Q: The target is a DUF2730 family protein from Vibrio, possibly just one domain of it: MAGNAVNWTYVAVATANAVIAVSGWVYASKTQDSRAKRQAKNSESGRLIDKVEELFDSLVEHINDDWDSDEAIRNSYQKRVAMISKLRFLMIKIHEVDSSLPSIDHDVLKDLRKLLTNDVKASNLVKNQTVARVISNSERLLTKYSKKFD

The starting minibinder is: SRRRRRRRRQILQQLQQIIAQLAQALLELVEALASGDGEGAEEKTDRFNSILDRFFEVLDEGLDDFDDEDAQAVQAMLKIVRQISKNYRALFA

Computed backbone of the complex, before any changes:
Amino acid sequence: MAGNAVNWTYVAVATANAVIAVSGWVYASKTQDSRAKRQAKNSESGRLIDKVEELFDSLVEHINDDWDSDEAIRNSYQKRVAMISKLRFLMIKIHEVDSSLPSIDHDVLKDLRKLLTNDVKASNLVKNQTVARVISNSERLLTKYSKKFD
Amino acid sequence: SRRRRRRRRQILQQLQQIIAQLAQALLELVEALASGDGEGAEEKTDRFNSILDRFFEVLDEGLDDFDDEDAQAVQAMLKIVRQISKNYRALFA
Repeated sequence: MAGNAVNWTYVAVATANAVIAVSGWVYASKTQDSRAKRQAKNSESGRLIDKVEELFDSLVEHINDDWDSDEAIRNSYQKRVAMISKLRFLMIKIHEVDSSLPSIDHDVLKDLRKLLTNDVKASNLVKNQTVARVISNSERLLTKYSKKFD
Repeated sequence: SRRRRRRRRQILQQLQQIIAQLAQALLELVEALASGDGEGAEEKTDRFNSILDRFFEVLDEGLDDFDDEDAQAVQAMLKIVRQISKNYRALFA
């Protein structure tokens, strides 16, 4: 990446500092008694939200592994349908556990169905574009689950 | 063409700058939480999410125009964005 080495150094340092600060805050905040009761409730929804993140990670890995040929894409169609169905189920369960969290995000499901169940041609460019759009949907959904301050 | 290549470089540079802003916004959120500034933490959360949204908006502007090399650079950027977002979500666990 010629011509932007300074920007990458700054990005790396800023990222490291933020990660360290988050780790310190999480460690320090786990010692409060009143937090233990909220953590028990949040742990159930948190577990489900972790499964959503894991599902998106699996979907990205699947695309990276299986977009080598049109045949590989076609042969894995039912796997992708199952992943989208599991995502819908998780969204429902998260809302059932904590009604303050959003229910089904139909825009995310629509986008994923369009990306993953339409006719798709194998190429590294299409693969990388597909991964980027899946990650975009993942981040948009997951940030909706994280805005909770007492 | 030359104009398309320059536009792609501009988009890639903008994405890098947004990642740096995102990391800084996360740091500022943690600082607000550590100081007990609940109103500040809410503001920093809104700012973080706004910057994250802008990253993907800018990405969508260029995604169809990238060649294989640029798309590879974007994949490296996405790994960093996911790391930052994972730490952001850890604040609410």

A: All structures and binding effects here are predictions, not measurements, and may be mistaken.

Q: The first step makes T45V, F66H and R89H in the binder. What do the old residues touch, and what happens?

A: R89, on helix 3, forms salt bridges with target E53 and E139 and rests against L142. T45 and F66 only graze target F149 and L125. The variant is far less likely to bind, by the model, and has no reliable pose. Histidine is shorter than arginine and mostly neutral, so lost charge pairing is a plausible cause, though the mutations are not separated. The start remains the template.

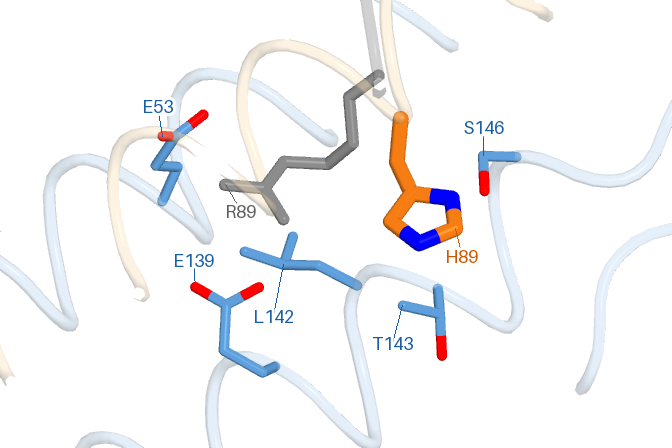
R89H laid onto the earlier pose near target E53, E139 and L142, with the old side chain gray, the new one orange and target residues blue. Here and below, any dashes link polar atoms that lie close in one sampled model; the text follows the consensus of the predictions, so the two can differ.

Q: What about A20L, L26K and Q75K?

A: On helix 1, A20 lies against target Y10, and L26 against A18 and V22. On helix 3, Q75 hydrogen-bonds to the backbone of target N128 and contacts V131. The set is computed to be highly unfavorable, leaving no trustworthy complex. Both lysines bring charge next to nonpolar target side chains, which may be costly.

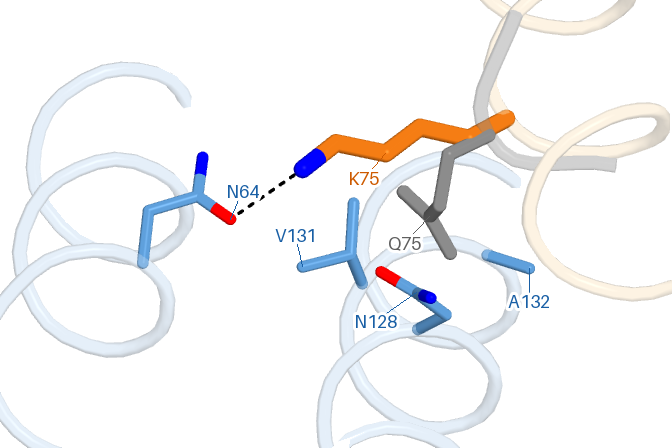
Q75K near target N128, V131 and A132.

Q: And L63Y, K86F and F92K?

A: L63, on helix 2, nestles against target Q129, A132 and R133, with a backbone hydrogen bond to Q129. K86 brushes target E53, and F92, near the binder's end, covers S146 and F149. These mutations are expected to hurt badly, and the model cannot place the binder with confidence. Tyrosine may crowd the leucine's site, while lysine gives up an aromatic contact.

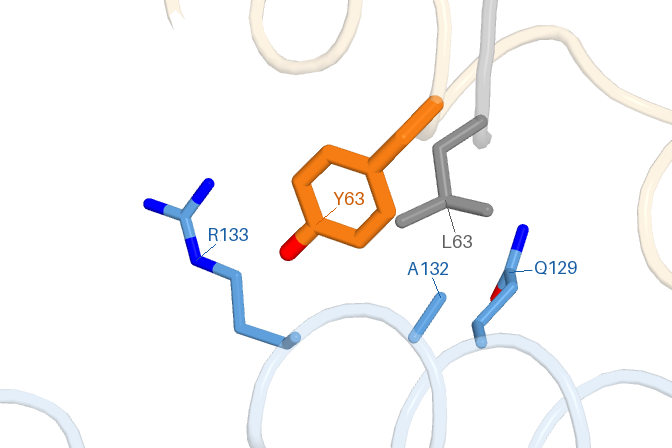
L63Y beside target Q129, A132 and R133.

Q: Next come L52F, D60E and F92H.

A: On helix 2, L52 skims target E139 and T143, while D60 has no lasting partner. F92 still leans on target S146 and F149. The modelled interaction gets much weaker, with no dependable pose. Histidine keeps a ring but is more polar, so it may suit target F149 poorly; either other mutation could also be responsible.

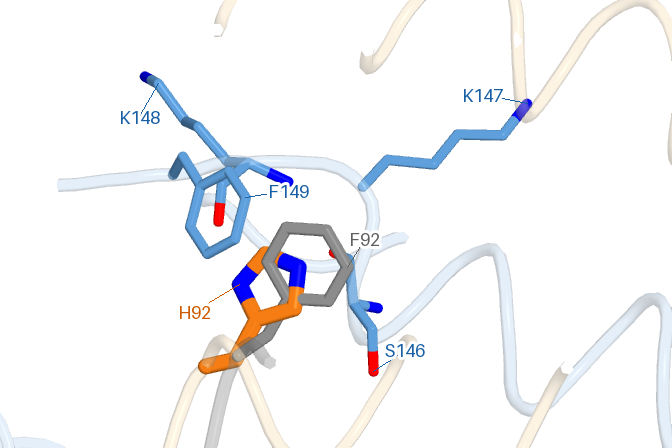
F92H with target S146, K147, K148 and F149.

Q: How do A20E, L27R and F56I fare?

A: A20 meets target Y10, L27 meets N17 and A18, and F56, on helix 2, spreads across I135, S136 and E139. By the model, binding becomes far less likely, and no clear arrangement emerges. Isoleucine may not cover what the flat ring covers, and two new charges also land on helix 1's largely nonpolar contact face.

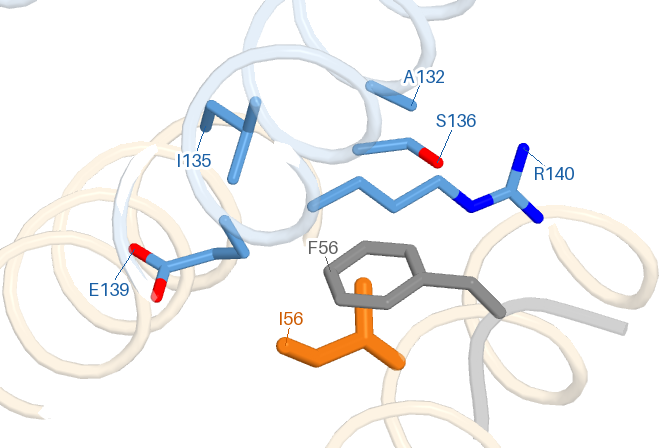
F56I laid onto the earlier pose near target I135, S136 and E139.

Q: Suppose the mutations are L27G and R89Q.

A: L27 sits against target N17 and A18, and R89 pairs with E53 and E139. The change is computed to be strongly unfavorable, and the pose is uncertain. Glutamine cannot form salt bridges, and glycine tends to loosen a helix, so either could explain it.

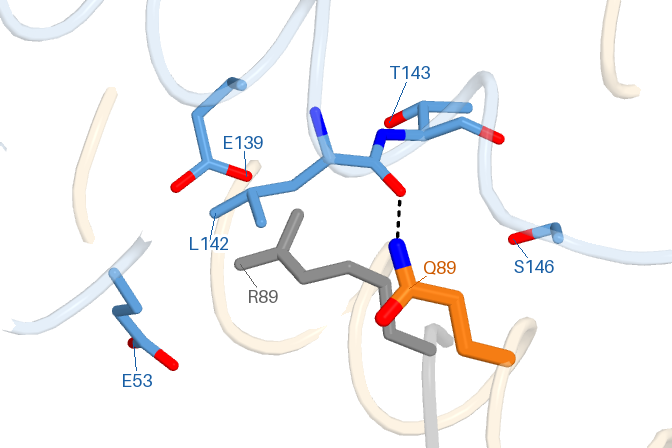
R89Q near target E53, E139 and L142.

Q: What follows from Q16M, L63Y and D64P?

A: Q16, on helix 1, lightly touches target N7, W8 and V11. L63 fits against target Q129, A132 and R133, and D64 forms a salt bridge with that arginine. The step is expected to hurt greatly and yields no credible pose. Proline removes the charge and may distort the end of helix 2, right beside the bulkier tyrosine.

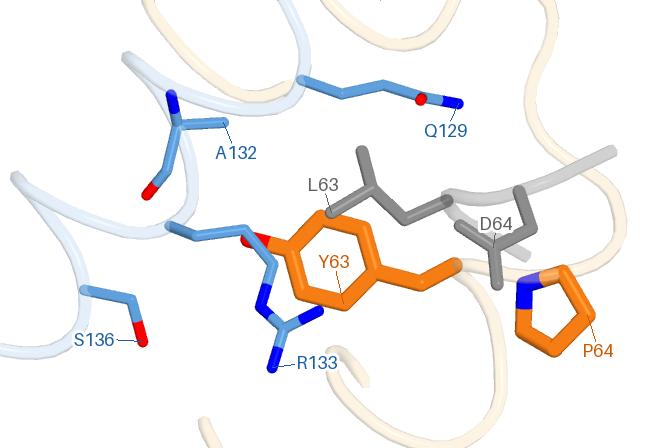
L63Y and D64P by target Q129, A132 and R133.

Q: What about E42Q with Q75A?

A: E42, on helix 2, has no steady partner, while Q75 contacts target N128 and V131, hydrogen-bonding to the former's backbone. The modelled interaction gets stronger, and this variant becomes the template. Q42 just reaches target K148 and F149, and A75 only grazes N128. The hydrogen bond is evidently dispensable. Alanine may favor the helix or allow a closer fit, but the contacts do not explain the gain.

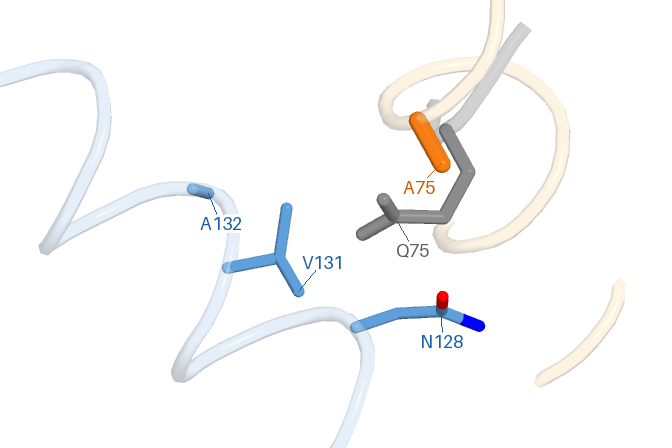
Q75A near target N128, V131 and A132.

Q: On that template, what do D67L, D68E and R89Q do?

A: D67 and D68, where a loop leads into helix 3, both brush target L125. R89 holds its salt bridges to target E53 and E139. The variant is much less likely to bind, by the model, and lacks a reliable pose. Each replacement of R89 so far accompanies a large loss, which suggests its charge matters, although it is never mutated alone.

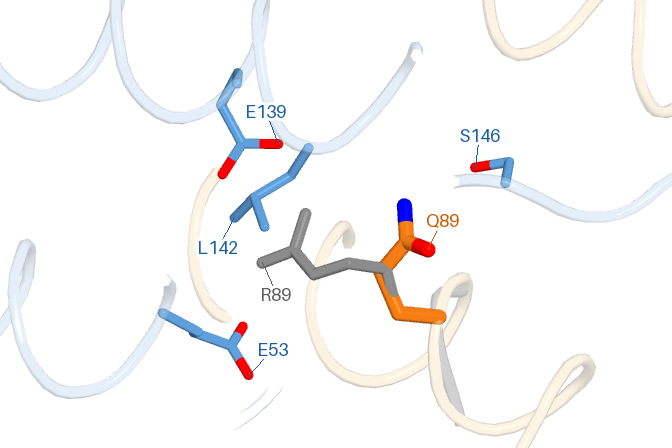
R89Q laid onto the earlier pose among target E53, E139, L142 and S146.

Q: And Q13E with L63M?

A: Q13, on helix 1, makes slight contact with target A5, and L63 lies against Q129, A132 and R133. The pair is expected to hurt, so the template stays. E13 now rests on target A5, and M63 keeps the leucine's partners and backbone hydrogen bond. The contacts reveal no cause; flexible methionine may simply fit less snugly.

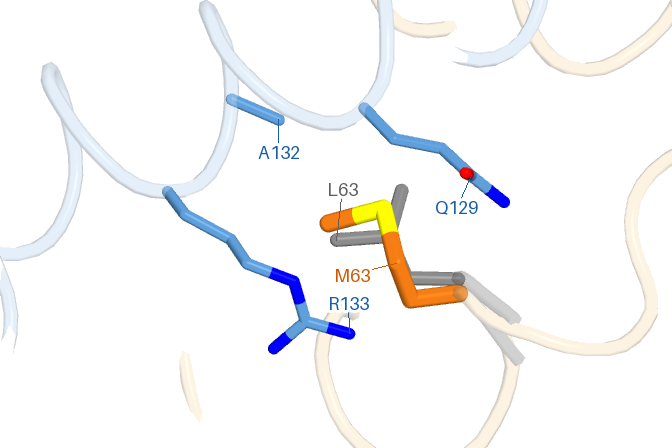
L63M against target Q129, A132 and R133.

Q: The next step combines Q16R, L63W and M77L.

A: In this template Q16 contacts target V6, N7 and V11, hydrogen-bonding to N7's backbone. L63 occupies its usual site, and M77, on helix 3, touches target V6 and W8. The modelled interaction gets far weaker. R16 bonds to target V6's backbone instead, and L77 keeps only W8. W63 retains its neighbors but loses the hydrogen bond to target Q129. Binder D64 also loses target R133, while binder F56 and D60 gain target R140, with F56 leaving I135. The large ring may be displacing helix 2.

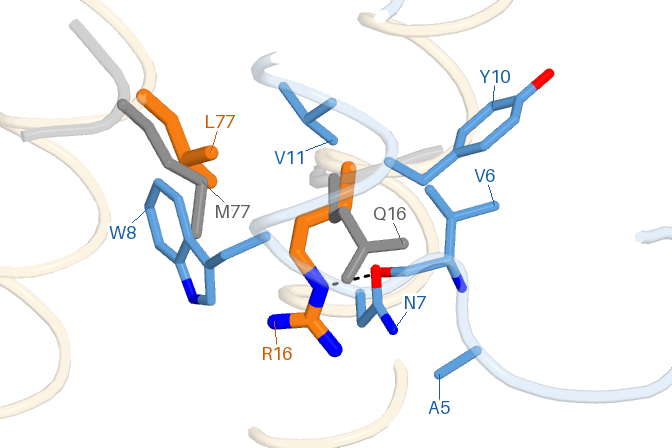
Q16R and M77L near target V6, N7, W8 and V11.

Q: What happens with G38K, A71S and I84L?

A: G38, on helix 2, has no regular target contact. On helix 3, A71 skims target L125 and N128, and I84 rests on T15. The combination is computed to be favorable and is carried forward. S71 hydrogen-bonds to target N128, L84 keeps T15, and K38 finds no partner. Binder K86 gains a salt bridge with target E53, while binder F92 loses K147. Serine's small hydroxyl plausibly suits the asparagine, but the credit cannot be divided.

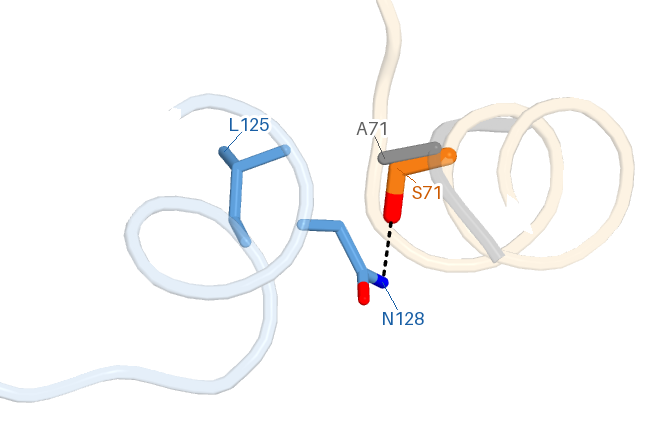
A71S beside target L125 and N128.

Q: How about D60L and A93S?

A: D60 now forms a salt bridge with target R133, and the terminal A93 grazes target K37 and K41. The model makes binding far less likely and settles on no firm pose. Replacing an arginine's acidic partner with leucine seems the likelier cause.

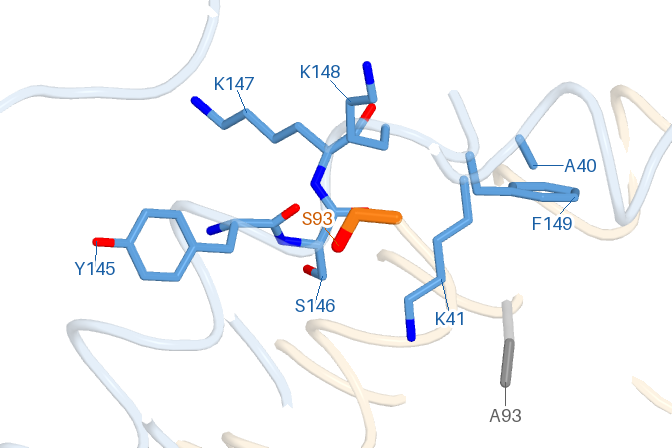
A93S laid onto the earlier pose near target A40, K41 and F149.

Q: And D68E with A73Q?

A: D68 brushes target L125, and A73, also on helix 3, brushes N4 and W8. The modelled interaction is about unchanged, so the template stays. The longer E68 hydrogen-bonds to target N124, while Q73 has no steady contact. Binder Q16 trades target N7 and V11 for W8, so gains and losses may cancel.

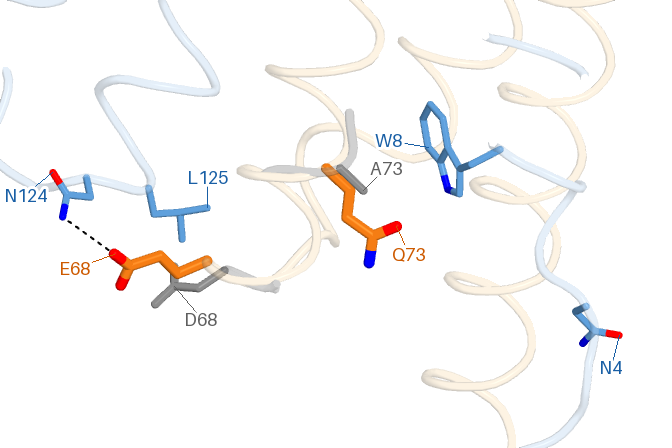
D68E and A73Q with target N4, W8, N124 and L125.

Q: What do R82Y and F92Q bring?

A: R82, on helix 3, forms salt bridges with target D57 and E139 and hydrogen-bonds to S138. F92 lies on target F149. They are expected to hurt severely. Y82 hydrogen-bonds to target D57 but leaves E139, and binder K86 loses its salt bridge with E53. Q92 touches target S146 and F149 and bonds to K147's backbone. Neutral hydrogen bonds probably cannot replace charge pairs at this acidic patch.

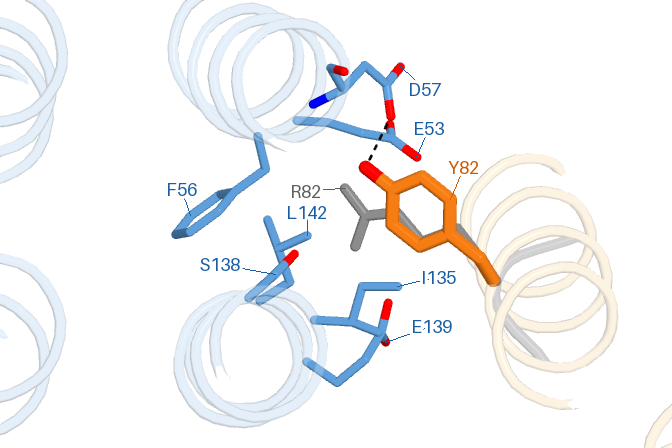
R82Y near target D57, S138 and E139.

Q: What about L27Q, D68E and A93S?

A: L27 contacts target N17 and A18, D68 skims L125, and A93 skims K37 and K41. This variant is more likely to bind, by the model, and becomes the template. E68 again hydrogen-bonds to target N124, Q27 grazes W25, and S93 grazes A40 and D50. Binder Q16, A20 and L26 lose target V6, Y10 and A18 respectively, suggesting that helix 1 shifts. D68E appeared earlier without a net gain, so the source of the benefit is unclear. A93S is tolerated here, which points further to D60L in the earlier loss.

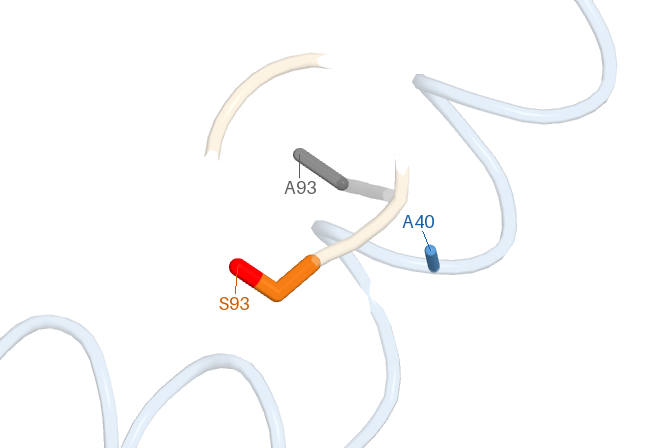
A93S near target A40, with the old binder laid onto the new pose.

Q: Which design is best overall?

A: This last template, which carries L27Q, G38K, E42Q, D68E, A71S, Q75A, I84L and A93S. It has a confidently modelled interface and is predicted to be far more likely to bind than the start.

Its sequence is: SRRRRRRRRQILQQLQQIIAQLAQALQELVEALASGDKEGAQEKTDRFNSILDRFFEVLDEGLDDFDEEDSQAVAAMLKIVRQLSKNYRALFS

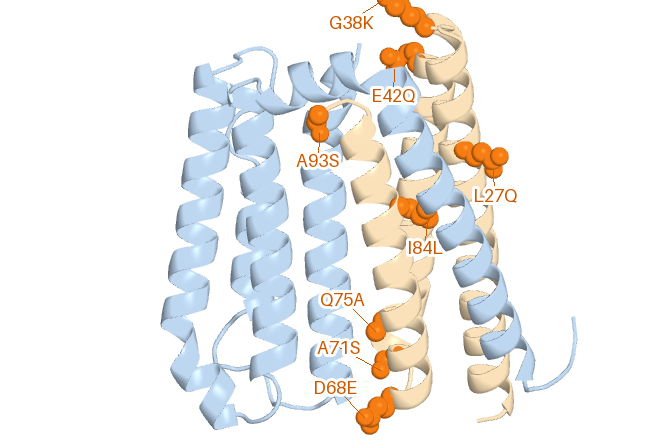
The final complex, with the target pale blue, the binder pale orange and side chains that differ from the start as orange spheres.

Q: What does this target want from a binder?

A: The predictions favor long, positive side chains at binder positions 82, 86 and 89, facing target E53, D57 and E139, and aspartates at 60 and 64, facing R133. They favor keeping binder F56 over target I135, L63 and L78 by target A132, and F92 on target F149. The best design also sets binder L26, V30 and L84 against target W25, and polar E68 and S71 against target N124 and N128, with a small alanine at 75.

They disfavor neutralizing R82, R89 or the two aspartates, enlarging L63, or making F92 polar. Every step changes several residues, so these preferences are inferred from combinations.